The target is a small bacterial protein containing a DUF4258 domain, and the binder is a 116-residue nanobody.

Target sequence: MQNRHNNLPIMFSSHAKDSMRKRGADEGDIIKTIQQSQWQEAKEGRFEAKLDFPYNKDWNKKHYSTKQVNPVFVIEQGRVVVITVYVFYFN

Starting nanobody: QVQLQESGGGLVQPGGSLRLSCAASGDVSSILLMGWYRQSPGKQRELVATITGGGTTDHVYSVKGRFTISRENAKNAWYLQMNSLKPEDTGVYYCHAILRRGIQSWGQGTQVTVSS

Predicted complex (target, then binder):
Amino acid sequence: MQNRHNNLPIMFSSHAKDSMRKRGADEGDIIKTIQQSQWQEAKEGRFEAKLDFPYNKDWNKKHYSTKQVNPVFVIEQGRVVVITVYVFYFN
Amino acid sequence: QVQLQESGGGLVQPGGSLRLSCAASGDVSSILLMGWYRQSPGKQRELVATITGGGTTDHVYSVKGRFTISRENAKNAWYLQMNSLKPEDTGVYYCHAILRRGIQSWGQGTQVTVSS
């Protein structure tokens, strides 16, 4: 059954959890980004992915139509470990 | 899709060497990370080494200094040079790829037996 092996388990570091709260991304945003977007190689054997979400809400008292979620992660022991997340708001 | 084919396994005496090869075909440009895993009798499959598209390598502690992962981009081939082999290295060795979007592909495995 190929489907049981298509997605690596995803874990979140404590730094990633802090970044998620600070920057407005939840676990669902990050999981969707990792599973549905192209992965790109970043520095030092890290990877990243990006996904734009419709937002149409206020962030820090300003309205934005789009939220981009950008997790940075590594592959360790057959698992995705999210190191941090960047979030960008724009129109 | 990516297809992976291992070769180079066999029977070798303790202290000997083997070089495993993994040939990739299909959408090879989508490969982000290649790795070798091994499965010893009665144990779960375990990571041995990885290499990124940019050439960054990582090896688990038990094989550092003895095994080296490498790649040859022109041939779409990856290698595991295994030196100073021990009976504990016996197992089935699998080539593994992580593609863009996190999709995994596995080879069929090649047997490595370290015994007198």
């Amino acid at each position: 059954m190929q489907n049981r092996h298509n997605n690596l388990p995803i874990m979140f570091s404590s730094h990633a959890k802090d970044s998620m709260r600070k920057r407005g991304a939840d676990e669902g945003d990050i999981i969707k980004t990792i599973q549905q977007s192209q992965w790109q190689e970043a520095k030092e054997g890290r990877f990243e992915a990006k996904l734009d979400f419709p937002y149409n809400k206020d962030w820090n008292k300003k309205h934005y139509s789009t939220k981009q979620v950008n997790p940075v992660f590594v592959i360790e022991q057959g698992r995705v470990v999210v190191i941090t997340v960047y979030v960008f708001y724009f129109n | 899709q990516v297809q992976l084919q291992e070769s180079g396994g066999g029977l070798v005496q303790p202290g000997g060497s083997l070089r495993l090869s993994c040939a990739a075909s299909g959408d090879v440009s989508s490969i982000l990370l290649m790795g070798w895993y091994r499965q010893s009798p009665g144990k779960q499959r375990e990571l041995v080494a990885t290499i990124t598209g940019g050439g960054t390598t990582d090896h688990v502690y038990s094989v550092k200094g003895r095994f080296t992962i490498s790649r040859e981009n022109a041939k779409n081939a990856w290698y595991l040079q295994m030196n100073s082999l021990k009976p504990e290295d016996t197992g089935v060795y699998y080539c593994h790829a992580i593609l863009r979007r996190g999709i995994q592909s596995w080879g069929q495995g090649t047997q490595v037996t370290v015994s007198s």

The target's site spans the R4–L8 loop, the helical stretch I34–Q36, the loops and strands from S37 to F47, and the region around I75 and Q77. Numbering is sequential along each chain, with no antibody scheme.

All structures and outcomes here are computed, and none has been tested experimentally. Each round changes the best nanobody so far, called the template. The first template has no reliably predicted position on the target.

Problem: What does L33M/T52I, in CDR1 and CDR2, do?

Solution: Predicted affinity is lower. Methionine offers a more flexible hydrophobic chain and isoleucine removes a hydroxyl, but neither design docks convincingly, so there are no contacts to explain the loss.

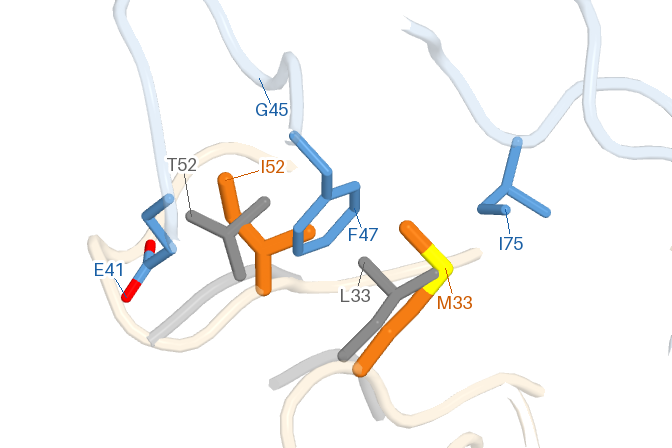
L33M/T52I near target E41, G45, F47 and I75, with old side chains gray, new ones orange and target residues blue. Throughout, dashed lines are the polar contacts of just the one model drawn; the text follows the consensus of the predictions, so the two can differ.

Problem: How does L33F/G102N, in CDR1 and CDR3, fare?

Solution: The predicted effect is negative. With an aromatic ring at 33 and an amide at 102, the nanobody still finds no clear placement, and the cause remains unknown.

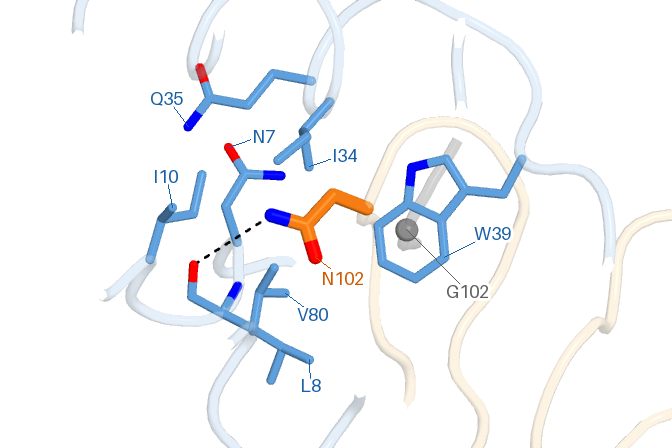
G102N with target N7, L8, I34, Q35 and W39.

Problem: What follows from V28I/L33I in CDR1 together with G53N in CDR2?

Solution: Predicted affinity falls. The hydrophobic swaps are conservative, while asparagine restricts a backbone that glycine leaves flexible. Without a dependable pose, none can be singled out.

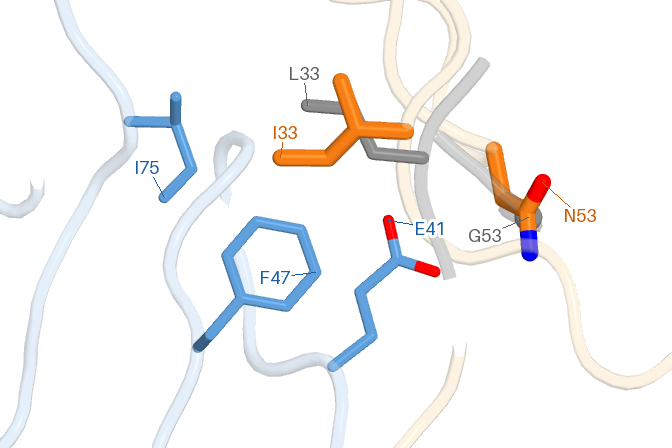
L33I/G53N near target E41, F47 and I75.

Problem: What happens with T56Y/Q104H, in CDR2 and CDR3?

Solution: Predicted affinity is essentially unchanged. The new rings leave the docking as uncertain as before, and the starting design remains the template.

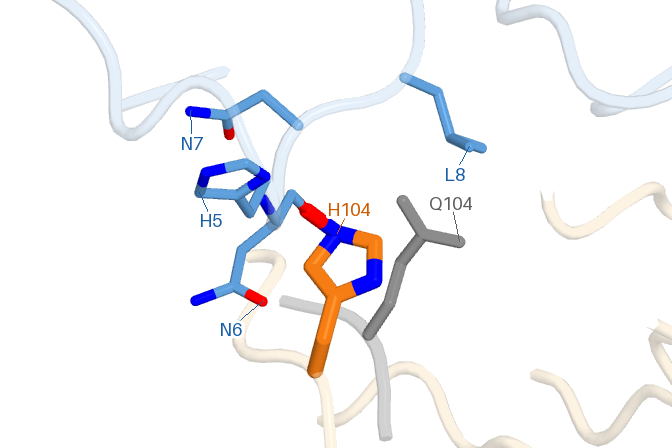
Q104H beside target H5, N6, N7 and L8.

Problem: What does I103F/S105D do in CDR3?

Solution: Predicted affinity is higher, and this becomes the template. A well-defined pose appears, in which F103 rests against target R4 and H5 while D105 forms a salt bridge with R4. A flat ring and a negative charge are natural partners for this basic stretch, though their separate contributions are unknown.

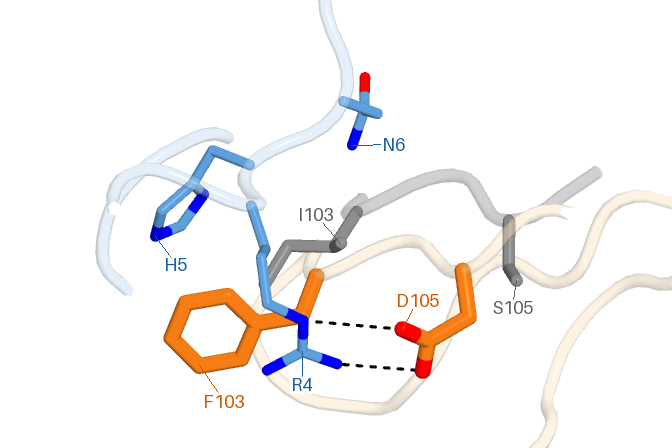
I103F/S105D with target R4, H5 and N6.

Problem: How does G54R/D58T, in and around CDR2, compare?

Solution: The predicted effect is positive, and both changes are kept. G54 already hydrogen-bonds to target E41 through its backbone. R54 retains that bond, lies against E41 and adds a side-chain bond to its backbone. Binder T52 now also presses on E41. D58 only grazes target Q77, and T58 has no lasting contact, so a closer fit around E41 is a plausible explanation.

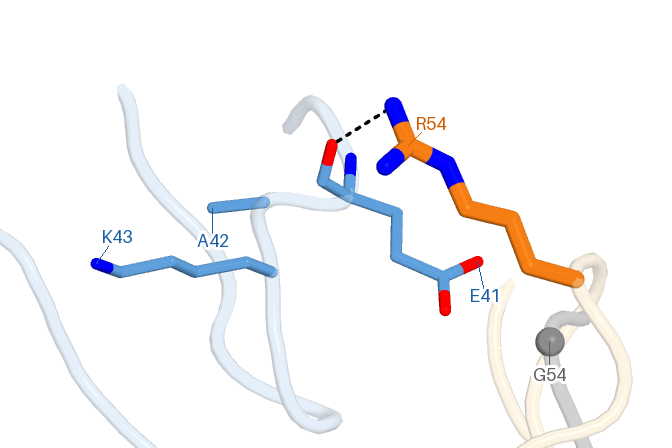
G54R with target E41, A42 and K43.

Problem: What comes of G53P/L99R, in CDR2 and CDR3?

Solution: Predicted affinity drops. The pose becomes unreliable. In the template, the backbone of G53 hydrogen-bonds to target E41, and proline, with its rigid ring and no amide hydrogen, may be unable to do the same. L99 has no stable target contact, but arginine there could still disturb CDR3.

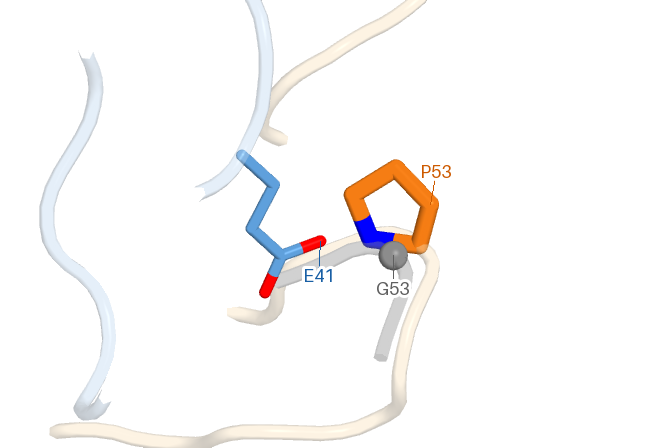
G53P beside target E41.

Problem: What does R54Y/R101Q/G102R do across CDR2 and CDR3?

Solution: Predicted affinity is much higher, giving a new template. Y54 keeps the backbone bond and packing with target E41, without arginine's extra bond. R101 sits against target S37 and Q38, whereas Q101 only brushes H5 and Q38.

G102 merely skims the target, but R102 bonds to the backbones of Q35 and S37 and lies along Q35, Q36 and W39. Arginine suits the carbonyls typically exposed at the end of a helix. The pose also shifts: binder R100 pairs backbones with target W39, and binder Q104 leaves target L8. The gain belongs to the combination.

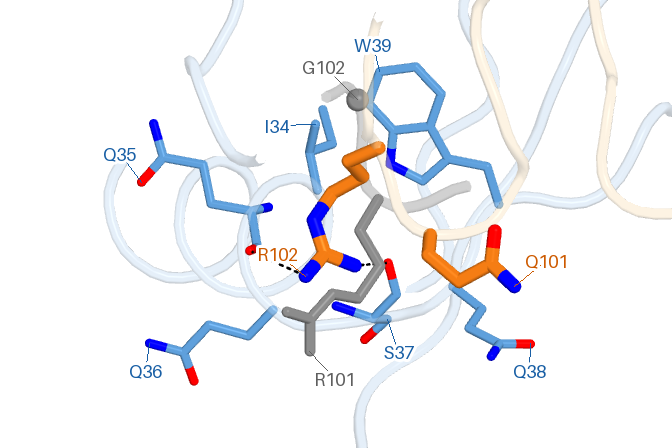
R101Q/G102R with target I34 through W39.

Problem: How does T52Q/T56S/R100S, in CDR2 and CDR3, fare?

Solution: The predicted effect is strongly negative. No trustworthy pose survives. In the template, T52 hydrogen-bonds to target E41 and nestles against E41 and F47, T56 covers G45, and R100 lies on Q38 while pairing backbones with W39. Glutamine may be too long for the spot at 52, and the serines offer less packing surface, but any of these could be responsible.

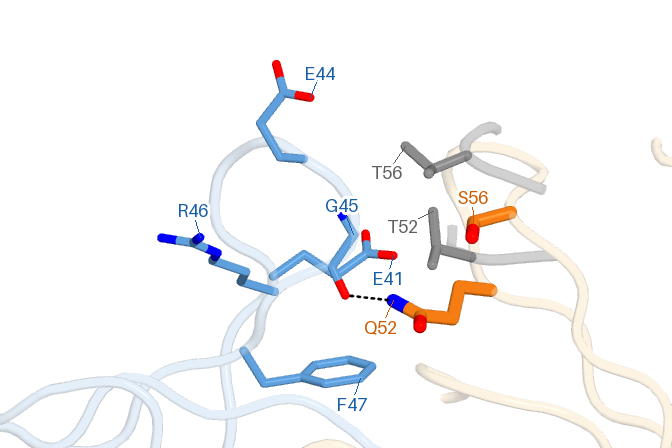
T52Q/T56S with target E41, E44, G45, R46 and F47.

Problem: What happens with L32M/Q101R, in CDR1 and CDR3?

Solution: Predicted affinity is far lower. L32 contacts target W39, Q40 and F47, and M32 keeps only the aromatics. R101 replaces glutamine's light touch with hydrogen bonds and packing at target Q35.

Binder I98 moves from target W39 to L8, and binder L33 leaves target F47. Binder R100 trades its backbone pairing with W39 for packing, while R102 gains contact with target N7. Consecutive arginines at 100–102 may crowd the loop, although the contacts do not establish this.

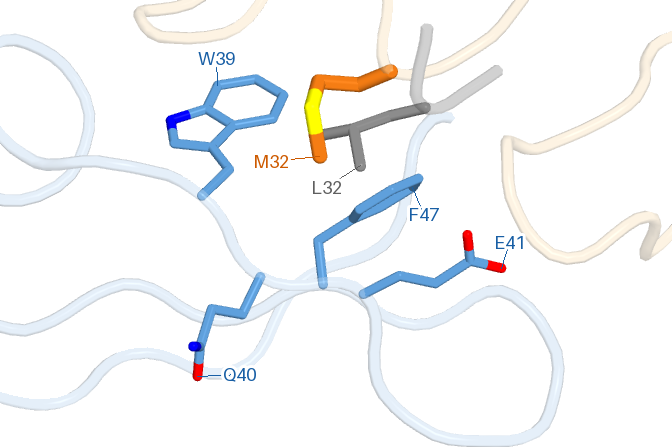
L32M with target W39, Q40, E41 and F47.

Problem: What does Q101R/R102G, restoring the original pair in CDR3, do?

Solution: The predicted effect is negative. R101 lies on target Q38 and bonds to N6 through its backbone, and binder Q104 returns to target L8. However, G102 gives up arginine's bonds to target Q35 and S37. Since Y54 is still present, the template's pair at 101 and 102 appears to be the better one in this setting.

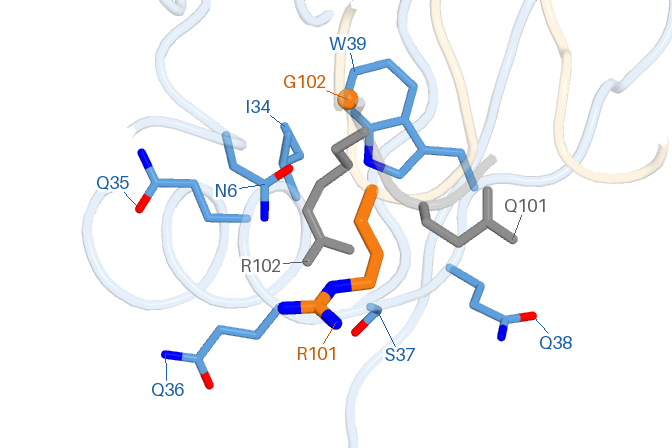
Q101R/R102G with target N6 and I34 through W39.

Problem: How does L32N/R102G, in CDR1 and CDR3, compare?

Solution: Predicted affinity falls sharply. The nanobody no longer has a clear placement. Asparagine puts a short polar group where leucine meets target W39 and F47, probably a poor match for those rings, and glycine removes the side chain that reaches target Q35 and S37.

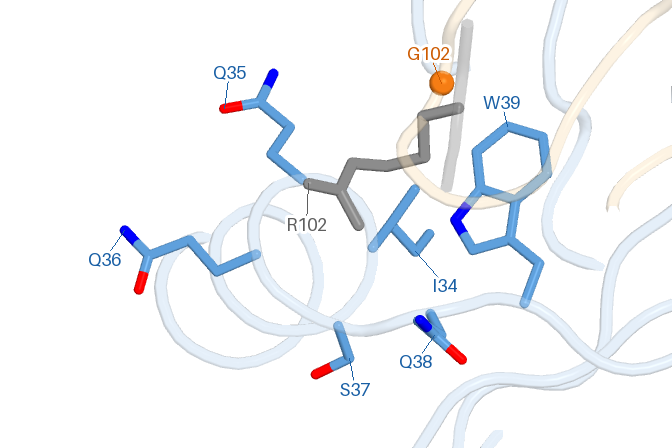
R102G laid onto the template's pose, with target I34 through W39.

Problem: What comes of R102G/F103I in CDR3?

Solution: Predicted affinity is lower. G102 loses arginine's bonds and only skims target N6 and W39. F103 rests on target H5, whereas I103 rests on R4, and binder Q104 picks up target L8. The new packing seems not to make up for losing both the arginine and the ring.

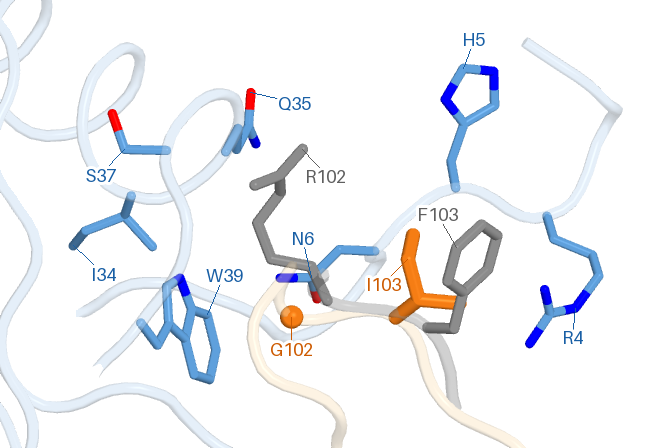
R102G/F103I with target R4, H5, N6, I34, Q35, S37 and W39.

Problem: What does T56K/R102N, in CDR2 and CDR3, do?

Solution: The predicted effect is large and negative. K56 extends threonine's contact with target G45 to E44. N102 loses arginine's contacts with target Q36 and S37, but bonds to N6 and the backbones of I34 and Q35, and still lies against Q35 and W39. These reasonable-looking contacts do not explain the loss, a reminder that hydrogen bonds alone are a poor guide.

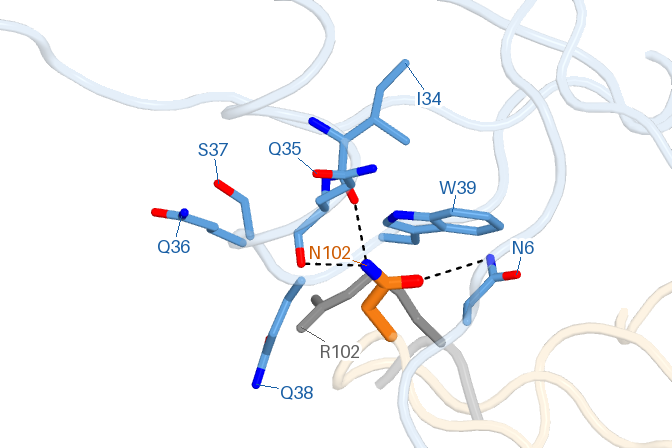
R102N with target N6 and I34 through W39.

Problem: How does L32M/R102G, in CDR1 and CDR3, fare?

Solution: Predicted affinity is higher, and the pair enters the template. M32 leaves target Q40 but stays on W39 and F47. G102 surrenders arginine's bonds and only brushes the target, while its neighbours rearrange. I98 reaches target L8, R100 bonds to target Q38, and the backbone of Q101 bonds to target N6. This comes at the cost of R100's backbone pairing with W39 and binder L33's contact with target F47.

Both changes have appeared in losing combinations, so context matters: glycine may let CDR3 settle into an arrangement that suits M32. The L32N/R102G variant differs from this one only at 32, showing that methionine is strongly preferred to asparagine here.

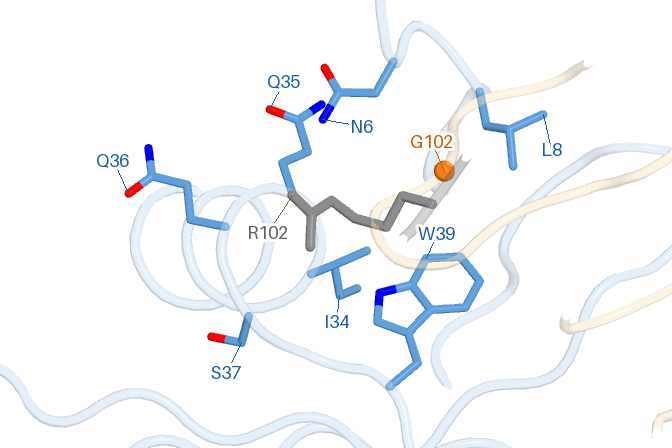
R102G with target N6, L8, I34, Q35, Q36, S37 and W39.

Problem: What happens with Y54F/F103R, in CDR2 and CDR3?

Solution: Predicted affinity is much lower. F54 preserves tyrosine's backbone bond and packing with target E41. F103 lies across target R4, H5 and N6, whereas R103 only grazes N6 and N7. Binder Q1, R100 and Q101 also lose their links to target R4, Q38 and N6, respectively, despite new contacts from binder L33, G102 and Q104. A positive charge near target R4 is the likelier cause, though Y54F is not tested alone.

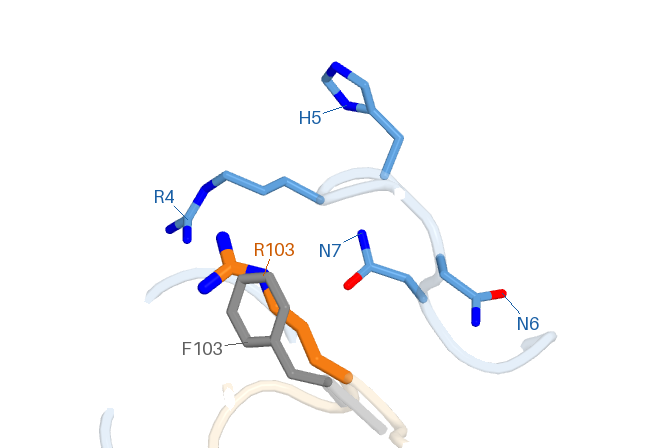
F103R with target R4, H5, N6 and N7.

The best design overall is the template produced by L32M/R102G. It differs from the start by L32M/G54Y/D58T/R101Q/I103F/S105D, with a confidently modelled interface and far higher predicted affinity.

Final nanobody: QVQLQESGGGLVQPGGSLRLSCAASGDVSSIMLMGWYRQSPGKQRELVATITGYGTTTHVYSVKGRFTISRENAKNAWYLQMNSLKPEDTGVYYCHAILRQGFQDWGQGTQVTVSS

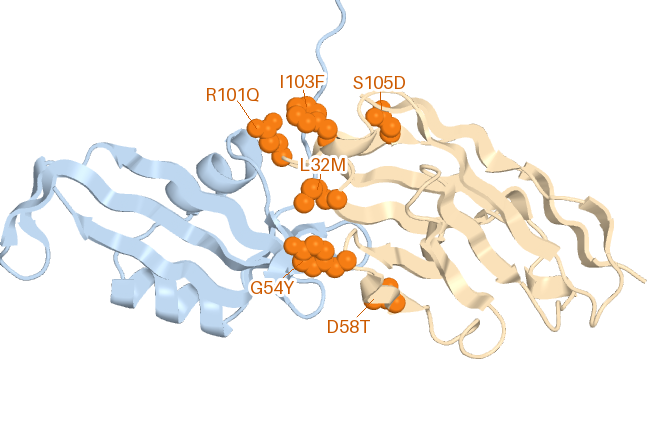
The final complex, with the target pale blue, the binder pale orange and side chains that differ from the start shown as orange spheres.

For the target's R4–N6 stretch, the predictions favor an aromatic ring at binder position 103 and an acid at 105 to pair with R4. For the hydrophobic surface of target L8, W39, F47 and I75, they favor nonpolar side chains, supplied by binder M32, L33 and I98. Around target E41, the preferred design has a small hydroxyl-bearing residue at 52, glycine at 53 and tyrosine at 54, the latter two bonding through their backbones.

At the CDR3 tip, R100 and Q101 provide polar contacts with target N6, Q36 and Q38. The choice at 102 depends on its partners: arginine does well with L32, and glycine with M32. The predictions discourage designs with a polar residue at 32, proline at 53, arginine at 101 and 102 together, or arginine at 103, although each of these is seen only alongside other changes.